# Reshaping a helical minibinder against ImmA

ImmA is a metallopeptidase from Bacillota bacteria. The site of interest is a largely hydrophobic surface of strands and neighbouring loops, and the binder is a helical protein of 91 residues.

Target sequence: MVKLSILTISDIVDSIKKSYDVRNLKELCRDLSIILMYSGMGKTENACKGFFLTHSKIKTITINTDLPELIQNIVLAHELGHAILHKNATSHLFHEFQLFDEVSTLEYEANIFAAEMLLDDDVVLEYLNENYSFFQVASKLNVPVELLDFKFKILKQKGYKLISPINTKNTFLKRDLGGDYYE

Starting binder: MEEEVTIEELIEALRAILKLLAKAYDEAGSSSDPEELRRKINIARVLIPIIEMILELMEEEGKEDTEEEIKELKKYKKKLEEFLKEAEKKQ

Folding the sequences together gives this model.
């Protein structure tokens, strides 16, 4: 399985942002011919947060409506990462739910995609130049610290000298992200 | 705007995915191995929303010849929900 570098994923996201209006990911799904579906899938720690499926060139993303709206948008960005970066892999459904314990790389790539899609370099760097801490930046951006941690990985790869106080697992969207990260 | 997928085409794609996952569900569940149980639980958690989406789309489409399939899907969904309820007691 071929790994995508952080910079390659960043270039792909930049291309999408130049070609589409990405402020509303639901509109992006429509523009990319991805059928967006919503279903209540539970609020427990182990509940499915969302998934991407493809069959006979029909692409669907399903998002758990029981999640807070902020988390739904992050899960949507993550599933878009699968739809764009991993579109030929029917097995990504299985590893979204740890059905095949082989592909933490695909989850990492989808998380990098989501962070780059949702967080602008300039906005993050501007807060850091104002001496806000990592946690303060996450709060001001109204995002989970885990998503910002992935964004820091991207900025480090681009040459910025940044230190994250946490080390987020590739499976962070398989946990309940609700809680203290909301305003 | 590109050519849109019809509701019938979406139902067929979801039916195919359902069949694939149902097969994986049956294959995962025959042992007391905790890892096989975890796989079965994870597949069931995806099967339920797929069944719900098919049922919702069938209602929206309004085809008359789907009554028996609707009954079987609801029965299967109930079976999966009961499985998950029992599996949660053992965790």
């Amino acid at each position: 399985m071929v790994k995508l570098s952080i910079l390659t994923i960043s270039d792909i996201v930049d291309s999408i942002k130049k070609s589409y209006d990405v402020r509303n990911l639901k509109e992006l799904c429509r523009d990319l011919s991805i059928i967006l579906m919503y279903s209540g899938m539970g609020k427990t720690e182990n509940a499915c947060k969302g998934f991407f499926l493809t069959h006979s060139k029909i692409k669907t993303i399903t998002i758990n409506t029981d999640l807070p709206e902020l988390i739904q948008n992050i899960v949507l960005a993550h599933e878009l990462g699968h739809a764009i970066l991993h579109k030929n892999a029917t097995s990504h459904l299985f590893h979204e739910f740890q059905l095949f314990d082989e592909v933490s790389t695909l989850e990492y790539e989808a998380n990098i995609f989501a962070a780059e899609m949702l967080l602008d370099d300039d906005v993050v760097l501007e807060y850091l130049n104002e001496n806000y801490s990592f946690f303060q930046v996450a709060s001001k951006l109204n995002v989970p610290v885990e998503l910002l941690d992935f964004k820091f990985k991207i900025l480090k790869q681009k040459g910025y000298k940044l230190i994250s106080p946490i080390n987020t697992k590739n499976t962070f969207l398989k946990r309940d992200l609700g809680g203290d990260y909301y305003e | 705007m590109e050519e849109e997928v019809t509701i019938e085409e979406l139902i067929e794609a979801l039916r195919a995915i359902l069949k694939l996952l149902a097969k994986a569900y049956d294959e995962a569940g025959s042992s007391s191995d905790p890892e096989e149980l975890r796989r079965k639980i994870n597949i069931a958690r995806v099967l339920i929303p797929i069944i719900e989406m098919i049922l919702e789309l069938m209602e929206e489409e309004g085809k008359e010849d789907t009554e028996e399939e609707i009954k079987e899907l609801k029965k299967y969904k109930k079976k999966l929900e009961e499985f998950l309820k029992e599996a949660e007691k053992k965790q």

Every structure and outcome here is a computed prediction, with no affinity measurement behind it. Each step makes three substitutions in the parent, the best design so far, and is judged against it. Substituted residues belong to the binder, and the residues they touch belong to the target.

## The two binding helices

At the outset, binder helix 1 lies across the target's Ile35, Leu53, His55 and Ile58, while helix 2 covers Met37, Phe51 and nearby loops.

Step 1 changes glutamate 2 to tryptophan, alanine 13 to proline and arginine 38 to glutamate. Only Ala13 has steady contacts, with His55 and Ile58. Predicted affinity is lower, and the variant cannot be placed reliably. Proline lacks the backbone hydrogen a helix needs, so it may distort helix 1.

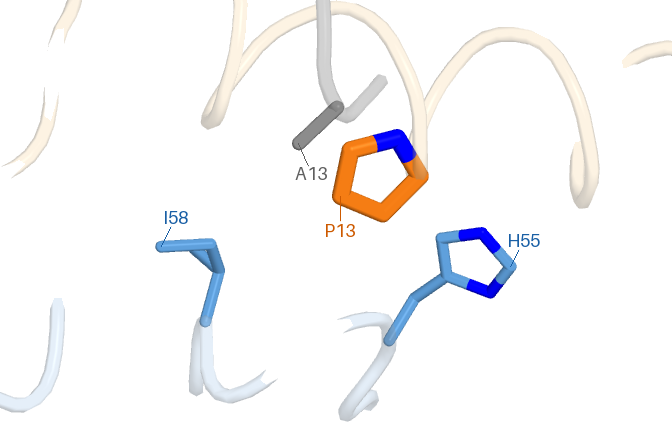
Alanine 13 to proline beside target His55 and Ile58, with the old side chain gray, the new one orange and target residues blue. Only one of the repeated predictions is pictured each time, with dashes for its possible hydrogen bonds; the description keeps to bonds found in a majority of the models.

Step 2 takes leucine 10 to phenylalanine, arginine 38 to leucine and valine 46 to leucine. Leu10 rests on Ile35 and Met37, Val46 on Phe51 and Phe97, and Arg38 has no regular partner. The set is predicted to destabilize the complex strongly, leaving no dependable arrangement. Enlarging two interface side chains may overcrowd it.

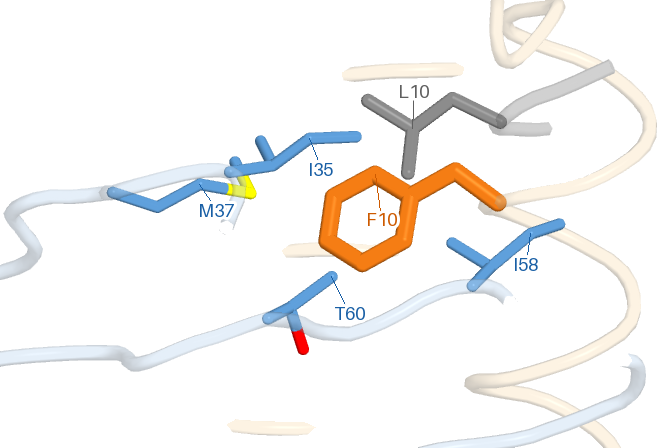
Leucine 10 to phenylalanine, with target Ile35, Met37, Ile58 and Thr60.

In step 3, glutamate 9 goes to phenylalanine, arginine 38 to glutamine and arginine 45 to glutamine. Glu9 grazes Ile58, Arg45 hydrogen-bonds to the backbone of Asn46, and Arg38 is free. Predicted affinity falls sharply, and the binder's position becomes uncertain. Losing the hydrogen bond could contribute, but its share cannot be separated out.

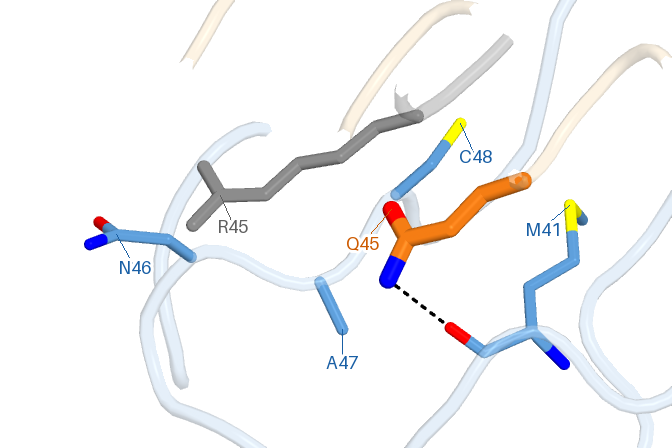
Arginine 45 to glutamine, near target Met41, Asn46, Ala47 and Cys48.

Step 4 changes isoleucine 17 to alanine, alanine 24 to glutamate and methionine 53 to isoleucine. Ile17 meets Leu53 and His55, Ala24 brushes Phe94, and Met53 reaches Met37, Phe51 and Thr62. The combination is predicted to stabilize the complex and becomes the parent.

Ala17 keeps Leu53, Glu24 lies against Phe94, and Ile53 keeps Met37 and Thr62. Shorter side chains at binder positions 17 and 53 may let the helices seat more comfortably, though no single substitution can claim the gain.

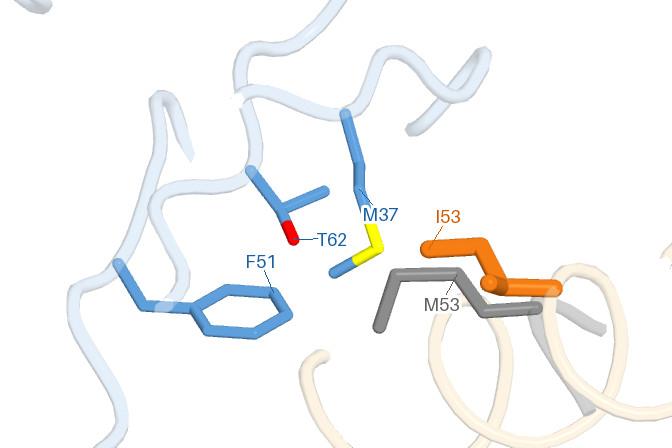
Methionine 53 to isoleucine, against target Met37, Phe51 and Thr62.

## The loops and the edges of the site

Step 5 changes arginine 39 to tryptophan, asparagine 42 to valine and lysine 90 to methionine. In this parent Arg39 skims Phe97 and Gln98, Asn42 leans on Phe97, and Lys90 has no partner. This is expected to hurt binding. The binder shifts, with Trp39 on Phe97, Val42 on Leu177 and Met90 still unengaged. The new greasy contacts apparently do not compensate for disturbing the earlier fit.

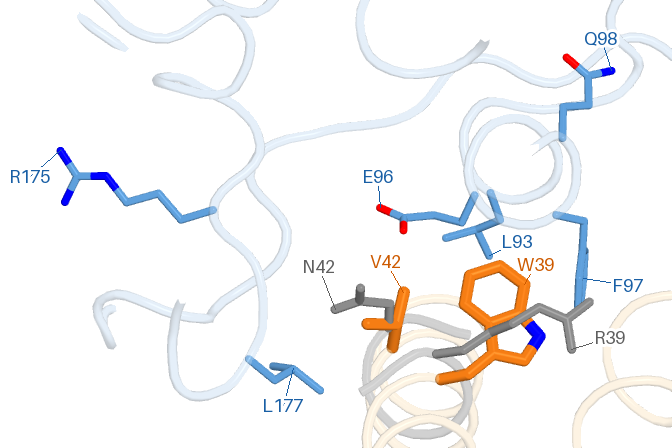
Arginine 39 to tryptophan and asparagine 42 to valine, among target residues including Phe97, Gln98 and Leu177.

Step 6 brings valine 5 to glycine, alanine 17 to valine and arginine 45 to methionine. Val5 covers Ile35 and Ile58, Ala17 touches Leu53, and Arg45 bonds to the Asn46 backbone. Predicted affinity is much lower, with no trustworthy model of the complex. Glycine removes a hydrophobic side chain, valine adds bulk, and methionine cannot donate arginine's hydrogen bond; any of these could matter.

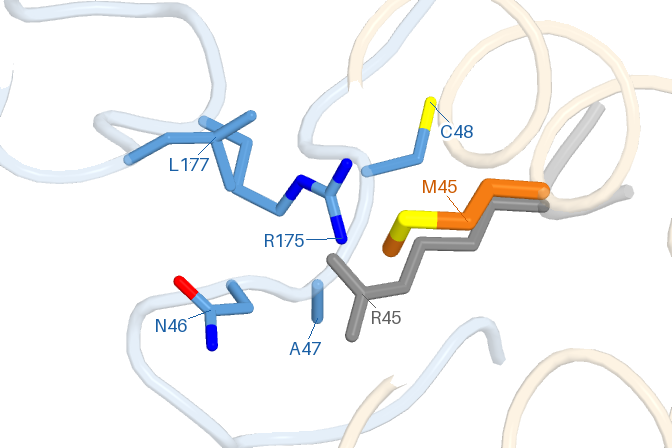
Arginine 45 to methionine, with target Asn46, Ala47, Cys48, Arg175 and Leu177.

For step 7, the substitutions are glutamate 2 to alanine, leucine 10 to methionine and isoleucine 53 to valine. Glu2 is unengaged, Leu10 contacts Ile35, and Ile53 contacts Met37 and Thr62. They are predicted to diminish binding greatly, and no clear placement emerges. Even conservative swaps change shape, and valine may be too short here.

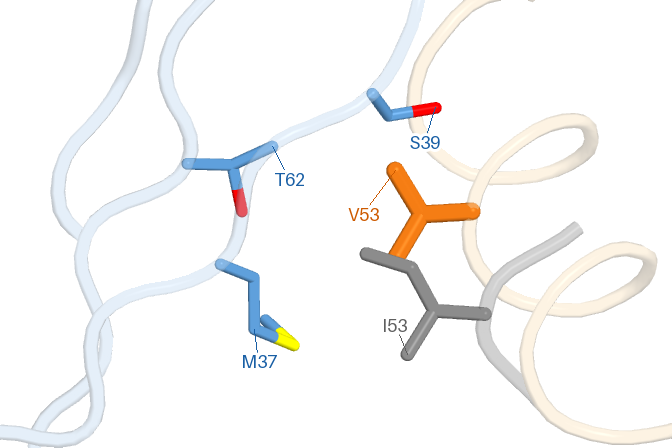
Isoleucine 53 to valine, beside target Met37, Ser39 and Thr62.

Step 8 changes glutamate 9 to glycine, proline 34 to aspartate and lysine 90 to glutamate. Their only steady contact is Glu9's light touch on Ile58. Predicted affinity falls steeply, and the docking is unresolved. The contacts do not explain so large a loss, although glycine can loosen a helix.

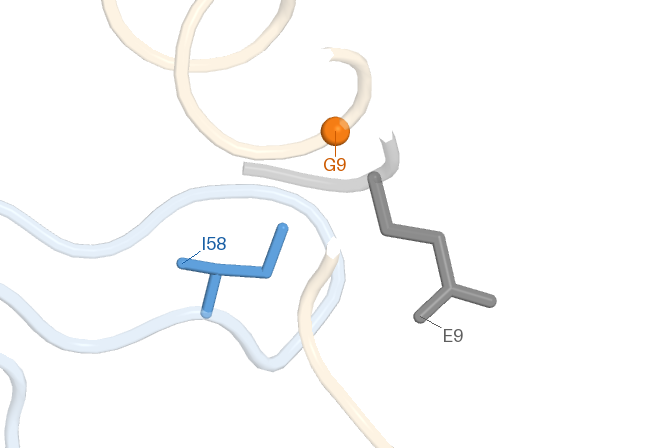
Glutamate 9 to glycine, next to target Ile58.

In step 9, leucine 10 goes to alanine, glutamate 35 to aspartate and arginine 45 to tyrosine. The old residues touch Ile35, Phe100 and Asn46, respectively, the last with a backbone hydrogen bond. The trio is expected to hurt considerably and yields no reliable complex. Alanine may leave a gap over Ile35.

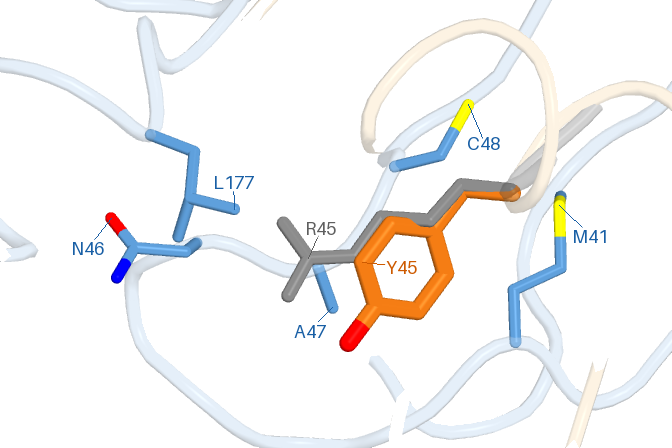
Arginine 45 to tyrosine near target Met41, Asn46 and Leu177, with the variant laid onto the parent's pose.

Step 10 takes glutamate 2 to glutamine, leucine 10 to proline and leucine 21 to valine. Leu10 sits on Ile35 and Leu21 on Phe97, while Glu2 has no partner. A large drop in affinity is predicted, and the binding position is undefined. Proline probably disrupts helix 1, and valine shortens its reach toward Phe97.

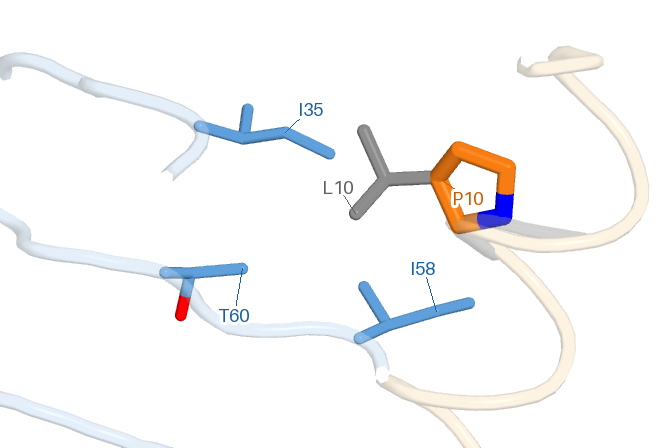
Leucine 10 to proline near target Ile35, Ile58 and Thr60, with the variant overlaid on the parent's pose.

Step 11 changes leucine 14 to serine, alanine 16 to serine and arginine 39 to histidine. Leu14 just reaches Met37, Ala16 rests on His55, and Arg39 skims Phe97 and Gln98. These are predicted to destabilize the complex severely, and its geometry is uncertain. Two serines make helix 1 more polar and perhaps less stable.

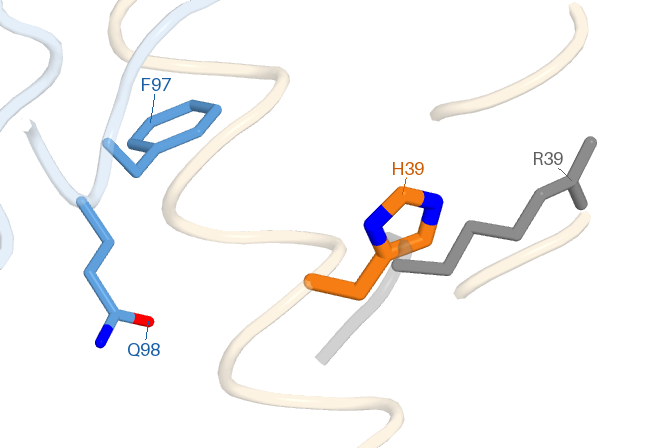
Arginine 39 to histidine, beside target Phe97 and Gln98.

Step 12 changes glutamate 9 to lysine, arginine 38 to lysine and lysine 90 to glutamate. Only Glu9 touches the target, lightly, at Ile58. Predicted affinity is lower. None of the new residues makes a steady contact, and binder Asn42 loses Phe97. The charge reversals may play a part, but the cause is unclear.

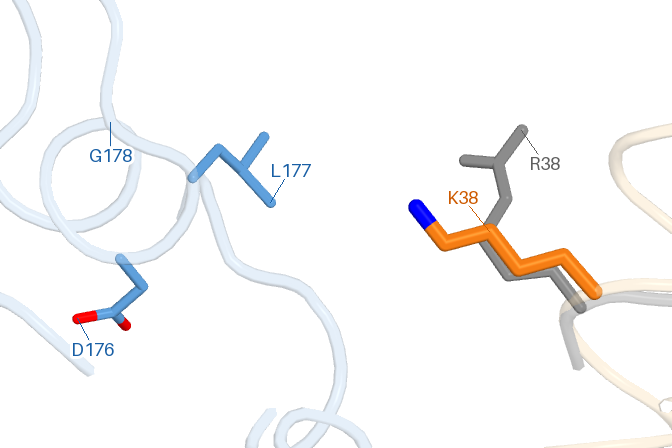
Arginine 38 to lysine, with target Asp176, Leu177 and Gly178.

## The strands and the aromatic patch

Step 13 introduces valine 5 to tyrosine, leucine 10 to phenylalanine and alanine 13 to tryptophan. Between them, the old residues cover Ile35 and Ile58. Predicted affinity falls a long way, and the binder finds no settled position. Three aromatic rings are probably too much for this closely fitted patch.

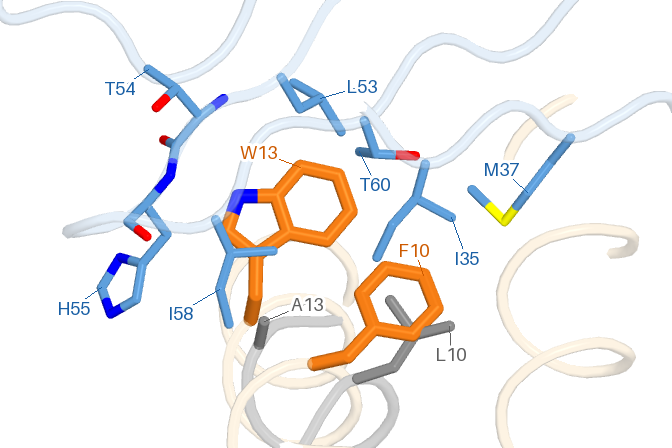
Alanine 13 to tryptophan and leucine 10 to phenylalanine, over target residues including Ile35, His55 and Ile58.

In step 14, valine 5 goes to methionine, isoleucine 41 to valine and glutamine 91 to methionine. Only Val5 has steady partners, Ile35 and Ile58. The changes are expected to hurt binding badly, and the modelled placement is unreliable. Long, flexible methionine may fit the two isoleucines less well than compact valine.

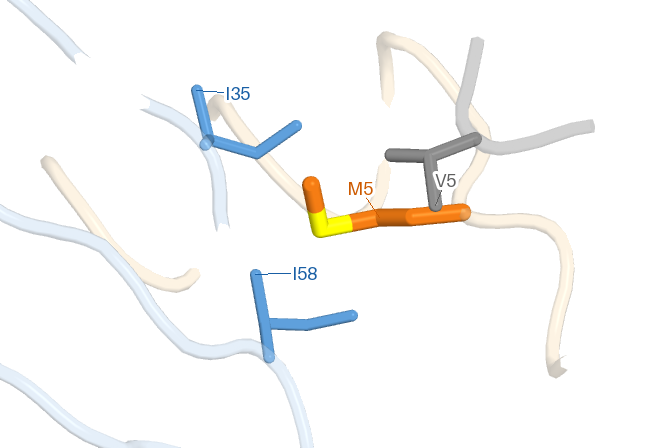
Valine 5 to methionine, against target Ile35 and Ile58.

Step 15 changes glutamate 2 to glycine, alanine 17 to proline and leucine 21 to alanine. Ala17 meets Leu53, Leu21 meets Phe97, and Glu2 is free. Predicted affinity is far lower, without a credible docked structure. Proline likely bends the helix, while alanine gives up hydrophobic reach.

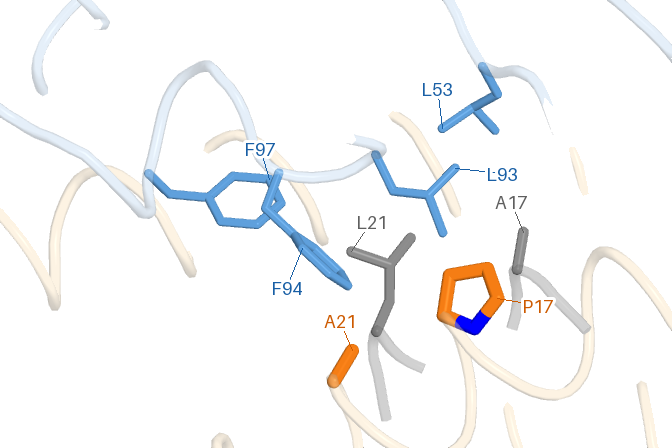
Alanine 17 to proline and leucine 21 to alanine near target Leu53, Leu93, Phe94 and Phe97, with the variant laid onto the parent's pose.

Step 16 changes alanine 16 to valine, leucine 21 to phenylalanine and arginine 45 to tyrosine. Ala16 touches His55, Leu21 touches Phe97, and Arg45 bonds to the Asn46 backbone. The set is predicted to boost binding greatly and becomes the parent.

The binder shifts. Val16 keeps His55, Phe21 nestles among Phe51, Leu93, His95 and Phe97, and Tyr45 only grazes Gly40 and Met41. Binder Glu24 gains a hydrogen bond to His95, and binder Asn42 one to the Asn46 backbone, while binder Pro49 leaves Met41. A ring filling this aromatic pocket is a plausible driver, though its effect is not isolated. Tyr45 also appeared in step 9, so a substitution's companions clearly matter.

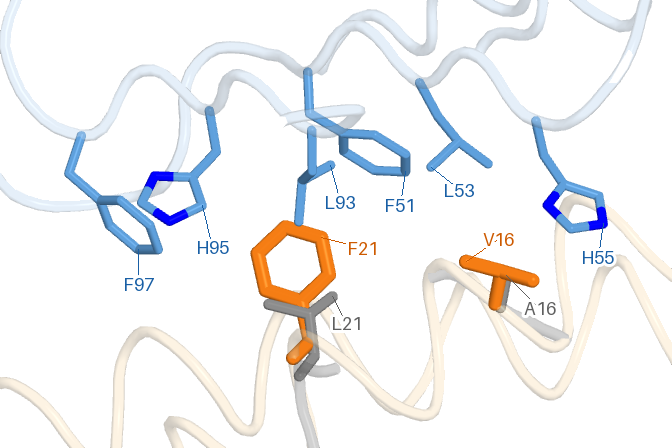
Leucine 21 to phenylalanine and alanine 16 to valine by target Phe51, His55, Leu93, His95 and Phe97, with the old binder laid onto the new pose.

Step 17 takes glutamate 4 to glycine, alanine 13 to valine and valine 46 to alanine. Glu4 brushes Lys57, Ala13 touches His55 and Ile58, and Val46 fits among Met41, Cys48, Phe51 and Phe97. Predicted affinity drops markedly. The binder moves, Gly4 has no partner, Val13 adds Leu53, and Ala46 loses Cys48 and Phe51. Alanine probably underfills its pocket, while valine may wedge helix 1 outward.

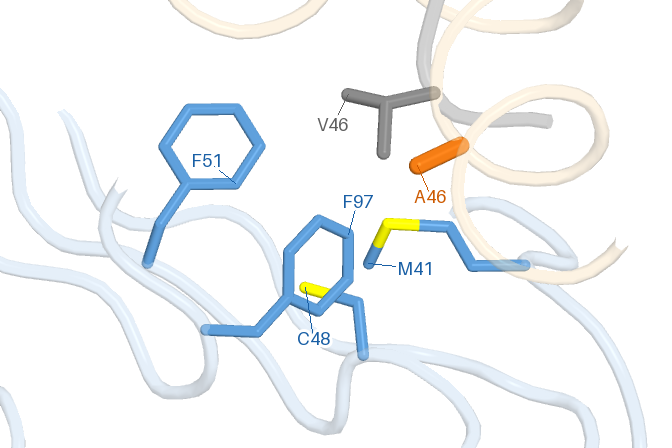
Valine 46 to alanine, among target Met41, Cys48, Phe51 and Phe97.

Step 18 changes glutamate 9 to aspartate, glutamate 24 to alanine and asparagine 42 to histidine. Glu9 now forms a salt bridge with Lys57 and touches Ile58, Glu24 bonds to His95, and Asn42 bonds to the Asn46 backbone beside Ala47 and Phe97. The changes are predicted to diminish binding heavily, with no well-defined complex. Three polar links are altered together: aspartate may fall short, alanine's side chain cannot hydrogen-bond, and histidine is bulkier.

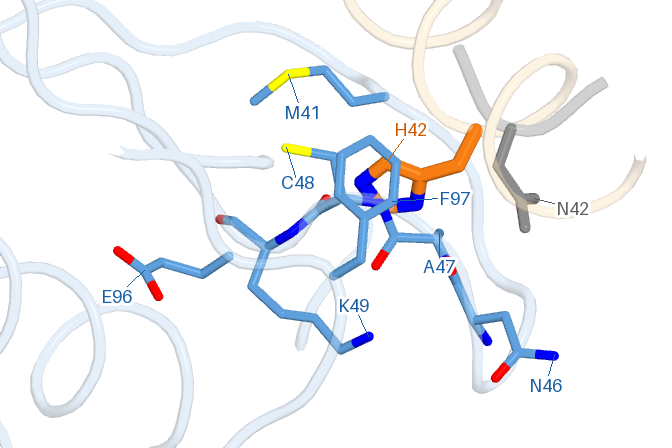
Asparagine 42 to histidine near target Asn46, Ala47 and Phe97, with the variant overlaid on the parent's pose.

## The interface as a whole

The best design comes from step 16 and retains the substitutions of step 4. Its interface is modelled with confidence, and its predicted affinity is far higher than the starting binder's.

Final binder: MEEEVTIEELIEALRVALKLFAKEYDEAGSSSDPEELRRKINIAYVLIPIIEIILELMEEEGKEDTEEEIKELKKYKKKLEEFLKEAEKKQ

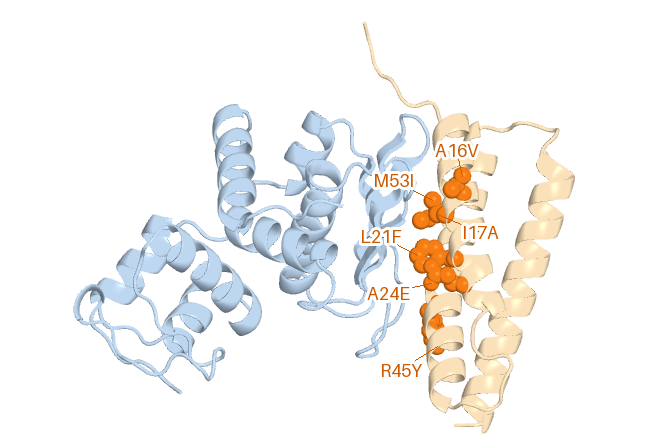
The final complex, with the target pale blue, the binder pale orange and side chains that differ from the start as orange spheres.

The predictions favor hydrophobic side chains sized to their surroundings, although every position was tested alongside others. On the binder, Phe21 fills the pocket of target Phe51, Leu93, His95 and Phe97, supported by binder Leu20, Ile43, Val46 and Ile50. Along the strands, the models favor binder Val5 and Leu10 over target Ile35, Val16 on His55, Ile53 on Met37, and small alanines at 13 and 17.

Around that core, they favor three polar links from binder to target: Glu9 to Lys57, Glu24 to His95, and Asn42 to the Asn46 backbone. They disfavor prolines in helix 1, aromatic bulk over the target's Ile35 and Ile58, smaller side chains at binder position 21, and resizing binder Leu10 or Val46.